# Designing a minibinder for a DUF5063 protein

The target is a DUF5063 domain-containing protein from Bacteroidota.

Target sequence: MDNHSKHPVFHRNVVEMLAVAFEYCRFMEKLENVDKLDLASYLLKVLPLLYVKGELLPEIEVEYPEANERFVIEEEWEGLFNHIRIILGTDDIYFTFDPPAYGWGESLKTSLAEHLADIYQDMKDFVVLYQKNSLAAKENAVAECRHLFLDHWGPRVASSLLAFHYLYHNGDKPYFANSGQ

Starting binder: DDLFDLIIKVLLVYDDDNGNNEKLLELLQRLLQVLFKGDFGDDDDDDDDDEEEYKKEAEEIIEQIEEEIKKNQ

Computed backbone of the complex, before any changes:
């Protein structure tokens, strides 16, 4: 049994997160024949898995933070964003709740395509960095994925899941910009 | 998608085995490595044979995963 099998970056929760992240990225890179309902149906299944696996990621102590690296460039992000926006059409704009702790009272206008592209960026950077042949890269990938789960892609997964629930199941969409028709 | 359905099956069996099925974890790790090299590690098109080899290897690992899943049901 080698030392790598005992390191937290090889824990089953990391491997399972990697599997779901890889699958999300693969799907998002092959949208050419995906319509709005196909997208919604897929996301209703994969977004909850992403959230559960993100919540289960172990804490990782990073010894060499200089091994951290980003991979998705602005052009790739914009390409995915625009593709998803076209698929969603007028259903791209979604209103979320204010933070409940202070009762600020205003909905926040968001783009589902922007959120899904942001999730893709974080998932792709995780997958690519983790697959490098370097323990330092794997440590940074897991630690950064966990950090961004709290501050970036986790909340985006949660808000998108609610939006796609209404888009797919109810037909009437009380939180979308054109729901009143 | 076939990959998504496979991942779901693995996760469900893994939970039923009290999270102790090391063989499924190993197979999943190997599958992800093969798929990553086939999908993201390639930077050209002159290796049709290499792409076919990765696809064949992935299919063999998928078959082993499916056999292992059946053992645990």
């Amino acid at each position: 049994m080698d030392n790598h099998s005992k390191h937290p970056v090889f824990h089953r929760n990391v491997v399972e997160m990697l599997a779901v992240a890889f699958e999300y990225c693969r799907f998002m890179e092959k949208l050419e024949n995906v319509d709005k309902l196909d997208l919604a149906s897929y996301l209703l299944k994969v977004l909850p898995l992403l959230y559960v696996k993100g919540e289960l990621l172990p804490e990782i102590e990073v010894e060499y933070p200089e091994a951290n690296e980003r991979f998705v460039i602005e052009e790739e992000w914009e390409g995915l964003f625009n593709h998803i926006r076209i698929i969603l059409g007028t259903d791209d704009i979604y209103f979320t709740f204010d933070p409940p702790a202070y009762g600020w009272g205003e909905s926040l206008k968001t783009s589902l395509a922007e959120h899904l592209a942001d999730i893709y960026q974080d998932m792709k950077d995780f997958v690519v960095l983790y697959q490098k042949n370097s323990l330092a890269a794997k440590e940074n990938a897991v630690a950064e994925c966990r950090h961004l789960f709290l501050d970036h892609w986790g909340p985006r997964v949660a808000s998108s899941l609610l939006a796609f629930h209404y888009l797919y199941h109810n037909g009437d969409k009380p939180y979308f910009a054109n729901s009143g028709q | 998608d076939d990959l998504f359905d496979l991942i779901i099956k693995v996760l469900l069996v893994y939970d039923d085995d009290n999270g102790n099925n090391e063989k499924l974890l190993e197979l999943l790790q190997r599958l992800l490595q093969v798929l990553f090299k086939g999908d993201f590690g390639d930077d050209d098109d002159d290796d049709d044979d290499d792409e076919e080899e990765y696809k064949k290897e992935a299919e063999e690992i998928i078959e082993q995963i499916e056999e292992e899943i059946k053992k645990n049901q």

Nothing here is measured: every structure and every effect on binding is a computed prediction.

## The middle of the interface

On the binder's first helix, L11 touches target E16 and K53, while binder G41, D43 and E63 make no lasting contact. Is the L11->F/G41->M/D43->F/E63->K variant predicted to bind worse than the starting design? No, it is better, and it becomes the parent sequence. F11 keeps both partners and adds target V20 and L49, while the other three stay off the interface. A ring covering more nonpolar surface is a plausible cause, though four simultaneous mutations leave the credit uncertain.

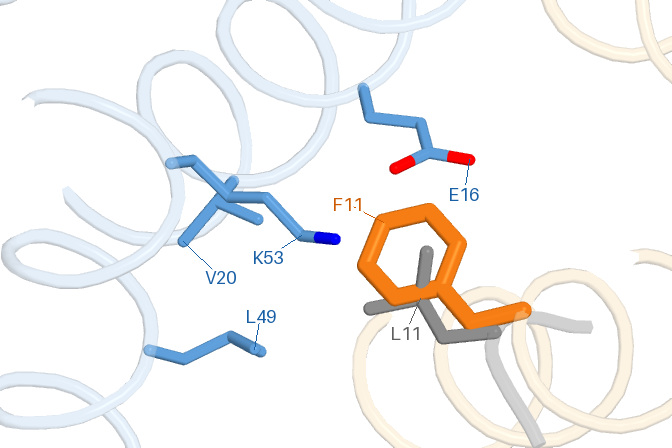
L11->F beside target E16, V20, L49 and K53, with the old side chain gray, the new one orange and the target's residues blue. These views use one predicted model apiece and draw its polar contacts as dashes; the discussion ignores those that don't recur across predictions.

On the second helix, L28 rests against target V15 and A19. Is L28->F a predicted upgrade? No, it's a downgrade, and the parent sequence stays. F28 touches only A19, and binder L32 loses target F22. A rigid ring may fit this spot less comfortably than leucine.

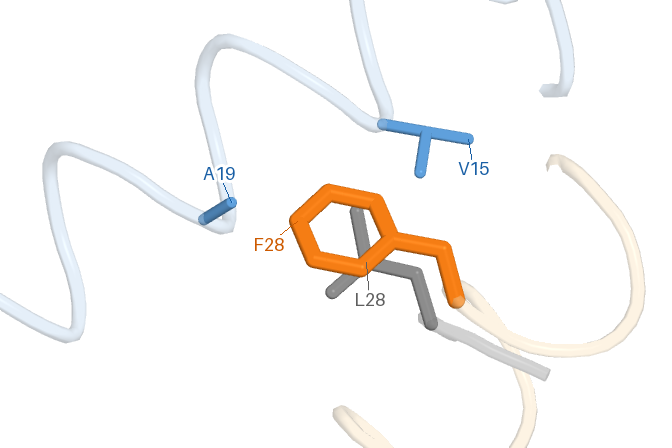
L28->F with target V15 and A19.

One turn along, binder L32 lies against target L18, A19 and F22. Would ordering L32->I give us a better binder? Yes, according to the model, so it joins the parent sequence. I32 has the same three partners, so the contacts don't explain the gain. Isoleucine branches nearer the backbone and may simply fit this hydrophobic patch more snugly.

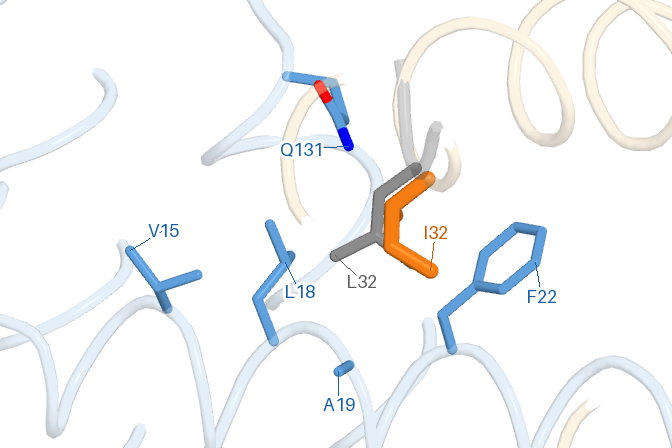
L32->I with target V15, L18, A19, F22 and Q131.

## Along both helices

Binder L25 touches target R12 and V15, binder L35 meets target F22, and binder F40 reaches target E29 and K124; the binder's D1 has no regular partner. Does D1->K/L25->P/L35->I/F40->Y make the modelled association less stable? Yes, much less, so we discard it. P25 loses V15, Y40 leaves the target, I35 adds R26 and K1 stays free. Proline is a natural suspect because it cannot donate the backbone hydrogen bond a helix needs.

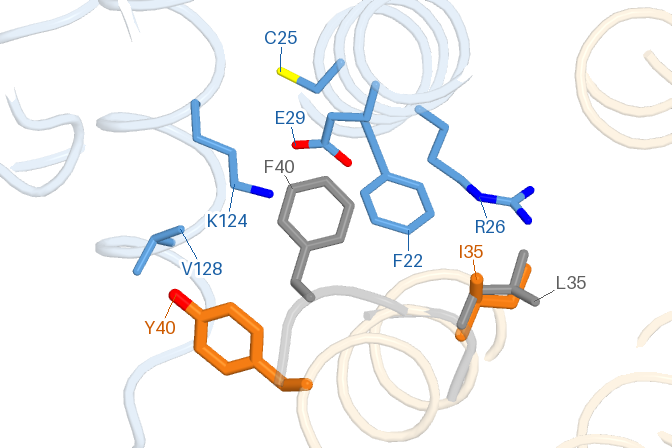
F40->Y and L35->I with target F22, C25, R26, E29, K124 and V128.

Binder I7 and L28 both touch target A19, and binder L35 sits on target F22. Is I7->H/L28->Y/L35->N predicted to bind worse than the parent sequence? Yes, far worse. The model cannot place this binder reliably, so there are no new contacts to read. Putting polar groups into three hydrophobic positions probably costs too much, since burying them strips away their water.

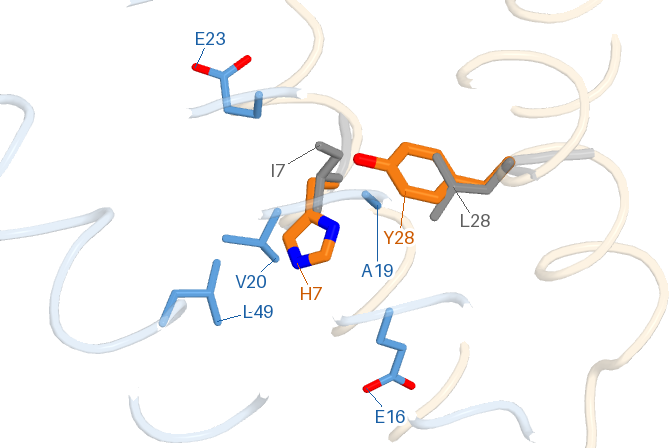
I7->H and L28->Y, laid onto the earlier design's pose, with target E16, A19, V20, E23 and L49.

Binder F4 spans target E23, K45, V46 and L49. Binder L25 touches target R12 and V15, while binder N21 sits clear. Is F4->M/N21->L/L25->F an upgrade in predicted binding? No, it's a steep downgrade. M4 loses K45, F25 trades V15 for E16, and L21 only grazes R12. Either lost contact could matter, and this round cannot separate them.

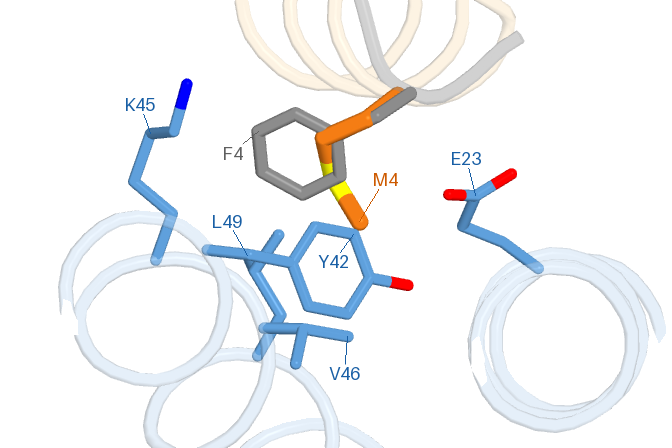
F4->M with target E23, Y42, K45, V46 and L49.

Binder L3 touches target F22 and E23, and binder Q29 touches target V15. Further along, binder F36 nestles among target F22, V127, V128 and Q131, and binder F40 meets target E29 and K124. Would ordering L3->E/Q29->Y/F36->Y/F40->Y get us a better binder? No, the prediction is for an equivalent one, so the parent sequence stands.

Y36 keeps all four partners, Y40 hydrogen-bonds to E29 and K124, and Y29 adds target M1, F10 and Y130. E3 forms a salt bridge with target R26 but sits near the like-charged E23, and binder I32 loses F22. Gains and losses may cancel.

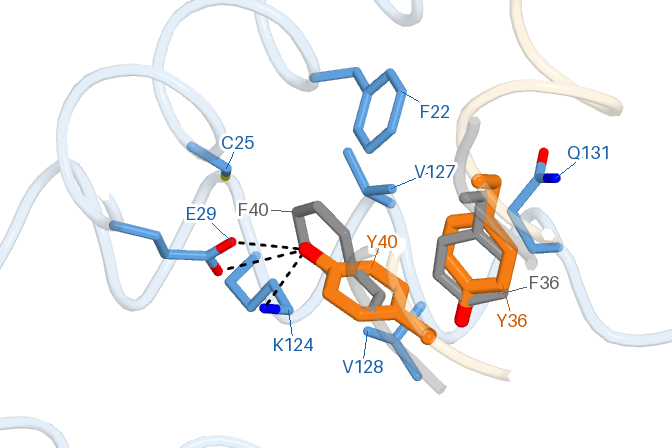
F36->Y and F40->Y with target F22, C25, E29, K124, V127, V128 and Q131.

Binder F4 and F11 flank target L49, binder L25 touches target R12 and V15, and binder D39 forms a salt bridge with target R26. Does F4->I/F11->Y/L25->W/D39->W destabilize the predicted complex? Yes, severely. The binder adopts another pose, with I4 at target R12, V15 and E16, Y11 at L18 and Y130, W25 at Q131, and W39 roughly where F11 used to be. Altering so many anchors at once probably removes what held the original orientation.

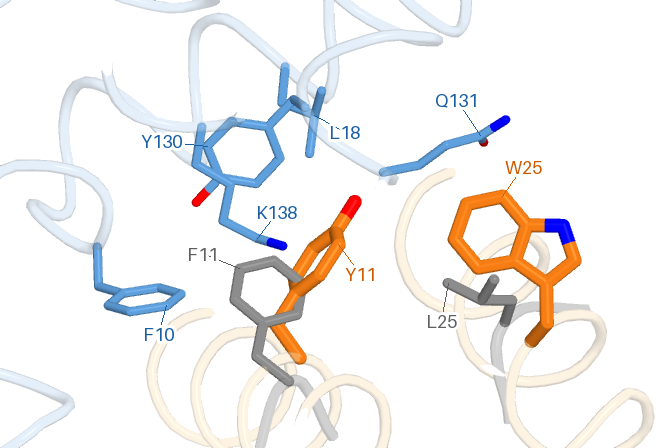
F11->Y and L25->W, with the old binder laid onto the new pose, near target F10, L18, Y130, Q131 and K138.

## The patches around target V127, A19 and V46

Binder F36 bridges target F22 and the group of V127, V128 and Q131. Is F36->I expected to bind worse than the parent sequence? Yes, far worse. The pose shifts, and I36 touches only target L49, which binder F11 loses. Since tyrosine kept the original contacts, this site seems to need the reach and flat face of a ring.

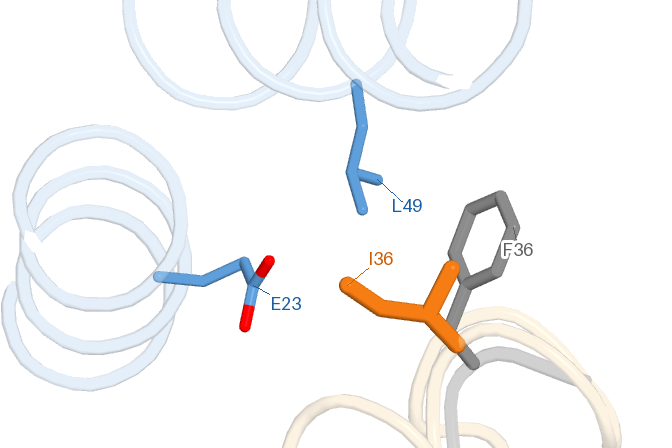
F36->I, with the old binder laid onto the new pose, near target E23 and L49.

With I32 now in the binder, its L28 touches only target A19. Is L28->F a predicted upgrade in this setting? No, it's a large downgrade. F28 still touches A19, and binder I8 even gains target L49, so the contacts offer no explanation. The result does agree with both earlier attempts to put a ring here.

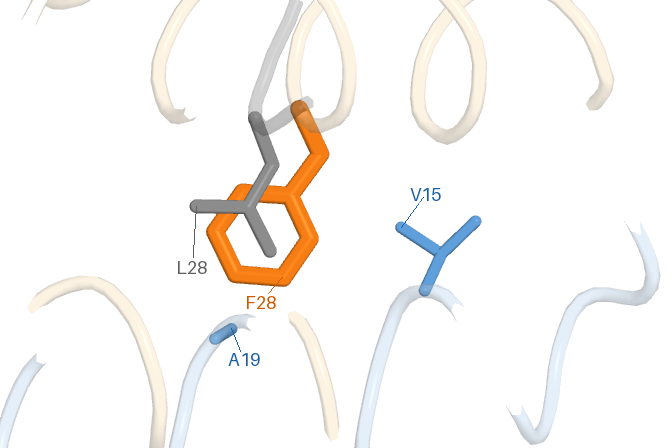
L28->F with target V15 and A19.

Binder F4 fills the site formed by target E23, K45, V46 and L49. Would ordering F4->W give us a better binder? No, the model expects a much worse one. The pose moves and W4 finds no lasting partner. Tryptophan's double ring is probably too large for a site that accommodates phenylalanine.

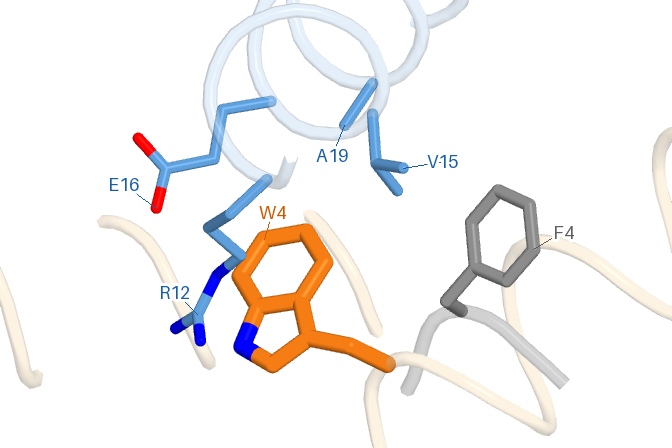
F4->W, with the old binder laid onto the new pose, near target R12, V15, E16 and A19.

## The rim and its neighbors

Binder L3 touches target F22 and E23. Binder Y14 only brushes target R12 and E16, as binder Q33 does target Q131. Does L3->F/Y14->F/Q33->D make the computed association less stable? No, it becomes more stable, and all three enter the parent sequence.

F3 keeps the same partners, F14 settles against R12 and E16 with a backbone hydrogen bond to R12, and D33 hydrogen-bonds to Q131. Binder I7 also gains target V20, and binder L28 moves from target A19 to V15. Firmer edges may explain the gain, but no one mutation can claim it.

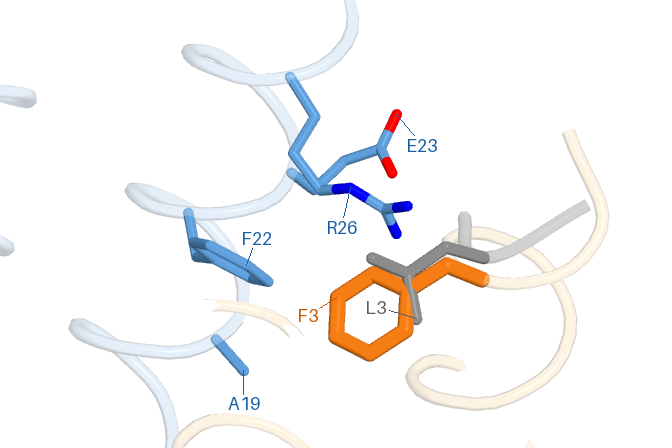
L3->F with target A19, F22, E23 and R26.

Binder F3, I32 and L35 surround target F22, and binder F4 occupies the site at target V46 and L49. Is F3->V/F4->W/I32->S/L35->A predicted to be the worse binder? Yes, by a wide margin, and no trustworthy pose emerges. Three smaller side chains would leave F22 poorly covered, and tryptophan at position 4 has already fared badly alone.

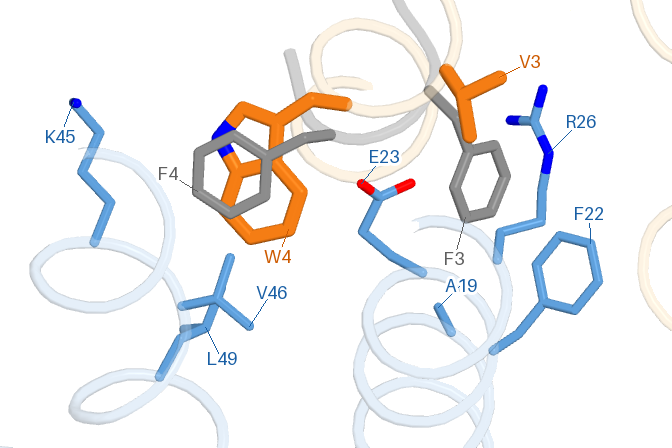
F4->W and F3->V with target A19, F22, E23, R26, K45, V46 and L49.

Binder L25 lies across target R12 and V15. Is L25->W an upgrade for modelled binding? No, it's a downgrade. W25 keeps only V15, binder I7 loses target V20, and the hydrogen bond from binder D33 to target Q131 disappears. The extra bulk may nudge the whole binder out of place.

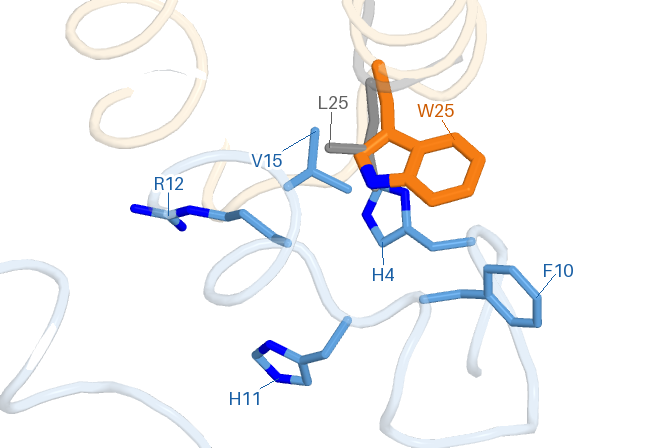
L25->W with target H4, F10, H11, R12 and V15.

Binder D1 sits near the like-charged target E23. Binder L25 touches target R12 and V15, binder I32 covers target L18, A19 and F22, and binder F36 reaches from F22 to target V127, V128 and Q131. Would ordering D1->T/L25->F/I32->P/F36->M get us a better binder? No, a far worse one is predicted. T1 finds target Y42 and F25 adds target H11, but P32 loses A19 and M36 keeps only F22. A mid-helix proline and a missing ring likely outweigh any relief of charge repulsion.

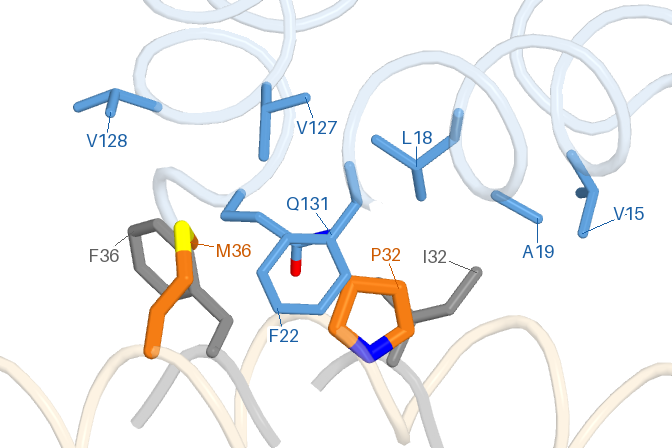
F36->M and I32->P with target V15, L18, A19, F22, V127, V128 and Q131.

Binder F4 and F36 hold their sites around target V46 and V127, and binder L25 rests on target R12 and V15. Does F4->L/L25->F/F36->I weaken the predicted association? Yes, greatly. L4 trades target L49 for Y42, I36 loses target V128, and F25 keeps its partners. The salt bridge from binder D39 to target R26 also goes. As before, aliphatic side chains seem poor substitutes for these two rings.

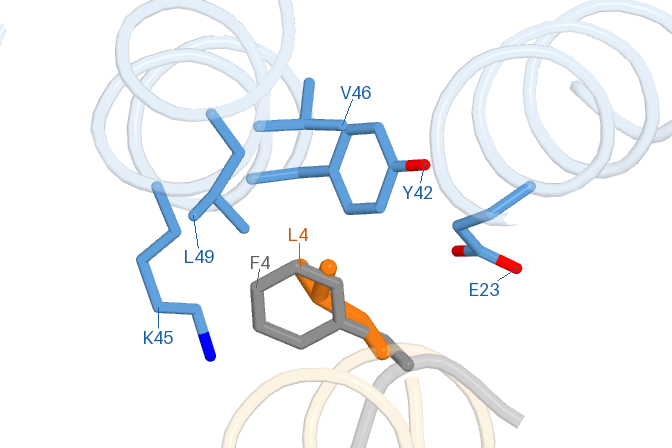
F4->L with target E23, Y42, K45, V46 and L49.

## What the target wants

The best design carries L3->F/L11->F/Y14->F/L32->I/Q33->D/G41->M/D43->F/E63->K and is predicted to bind far better than the start, with a confidently modelled interface.

Final binder: DDFFDLIIKVFLVFDDDNGNNEKLLELLQRLIDVLFKGDFMDFDDDDDDDEEEYKKEAEEIIKQIEEEIKKNQ

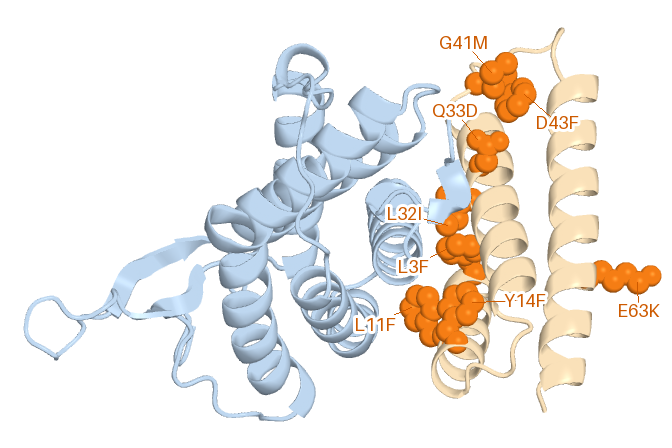
The final complex, with the target pale blue, the binder pale orange and side chains that differ from the start as orange spheres.

The predictions favor two binder helices presenting a hydrophobic face to the target's stretch from V15 to F22, anchored by rings. Position 4 prefers phenylalanine against target V46 and L49. Position 36 wants phenylalanine, or possibly tyrosine, against target F22, V127 and V128. Between them, the favored side chains are aliphatic: isoleucine at 7 and 32, and leucine at 25, 28 and 35.

Phenylalanines at binder positions 3, 11 and 14 and an aspartate at 33, facing target Q131, accompany predicted gains, though none is tested alone. Binder D39 supplies a salt bridge to target R26.

The predictions argue against tryptophan at 4, losing the ring at 4 or 36, and adding a ring at 25 or 28. They also disfavor variants with proline in the second helix or with small or polar side chains in the hydrophobic center.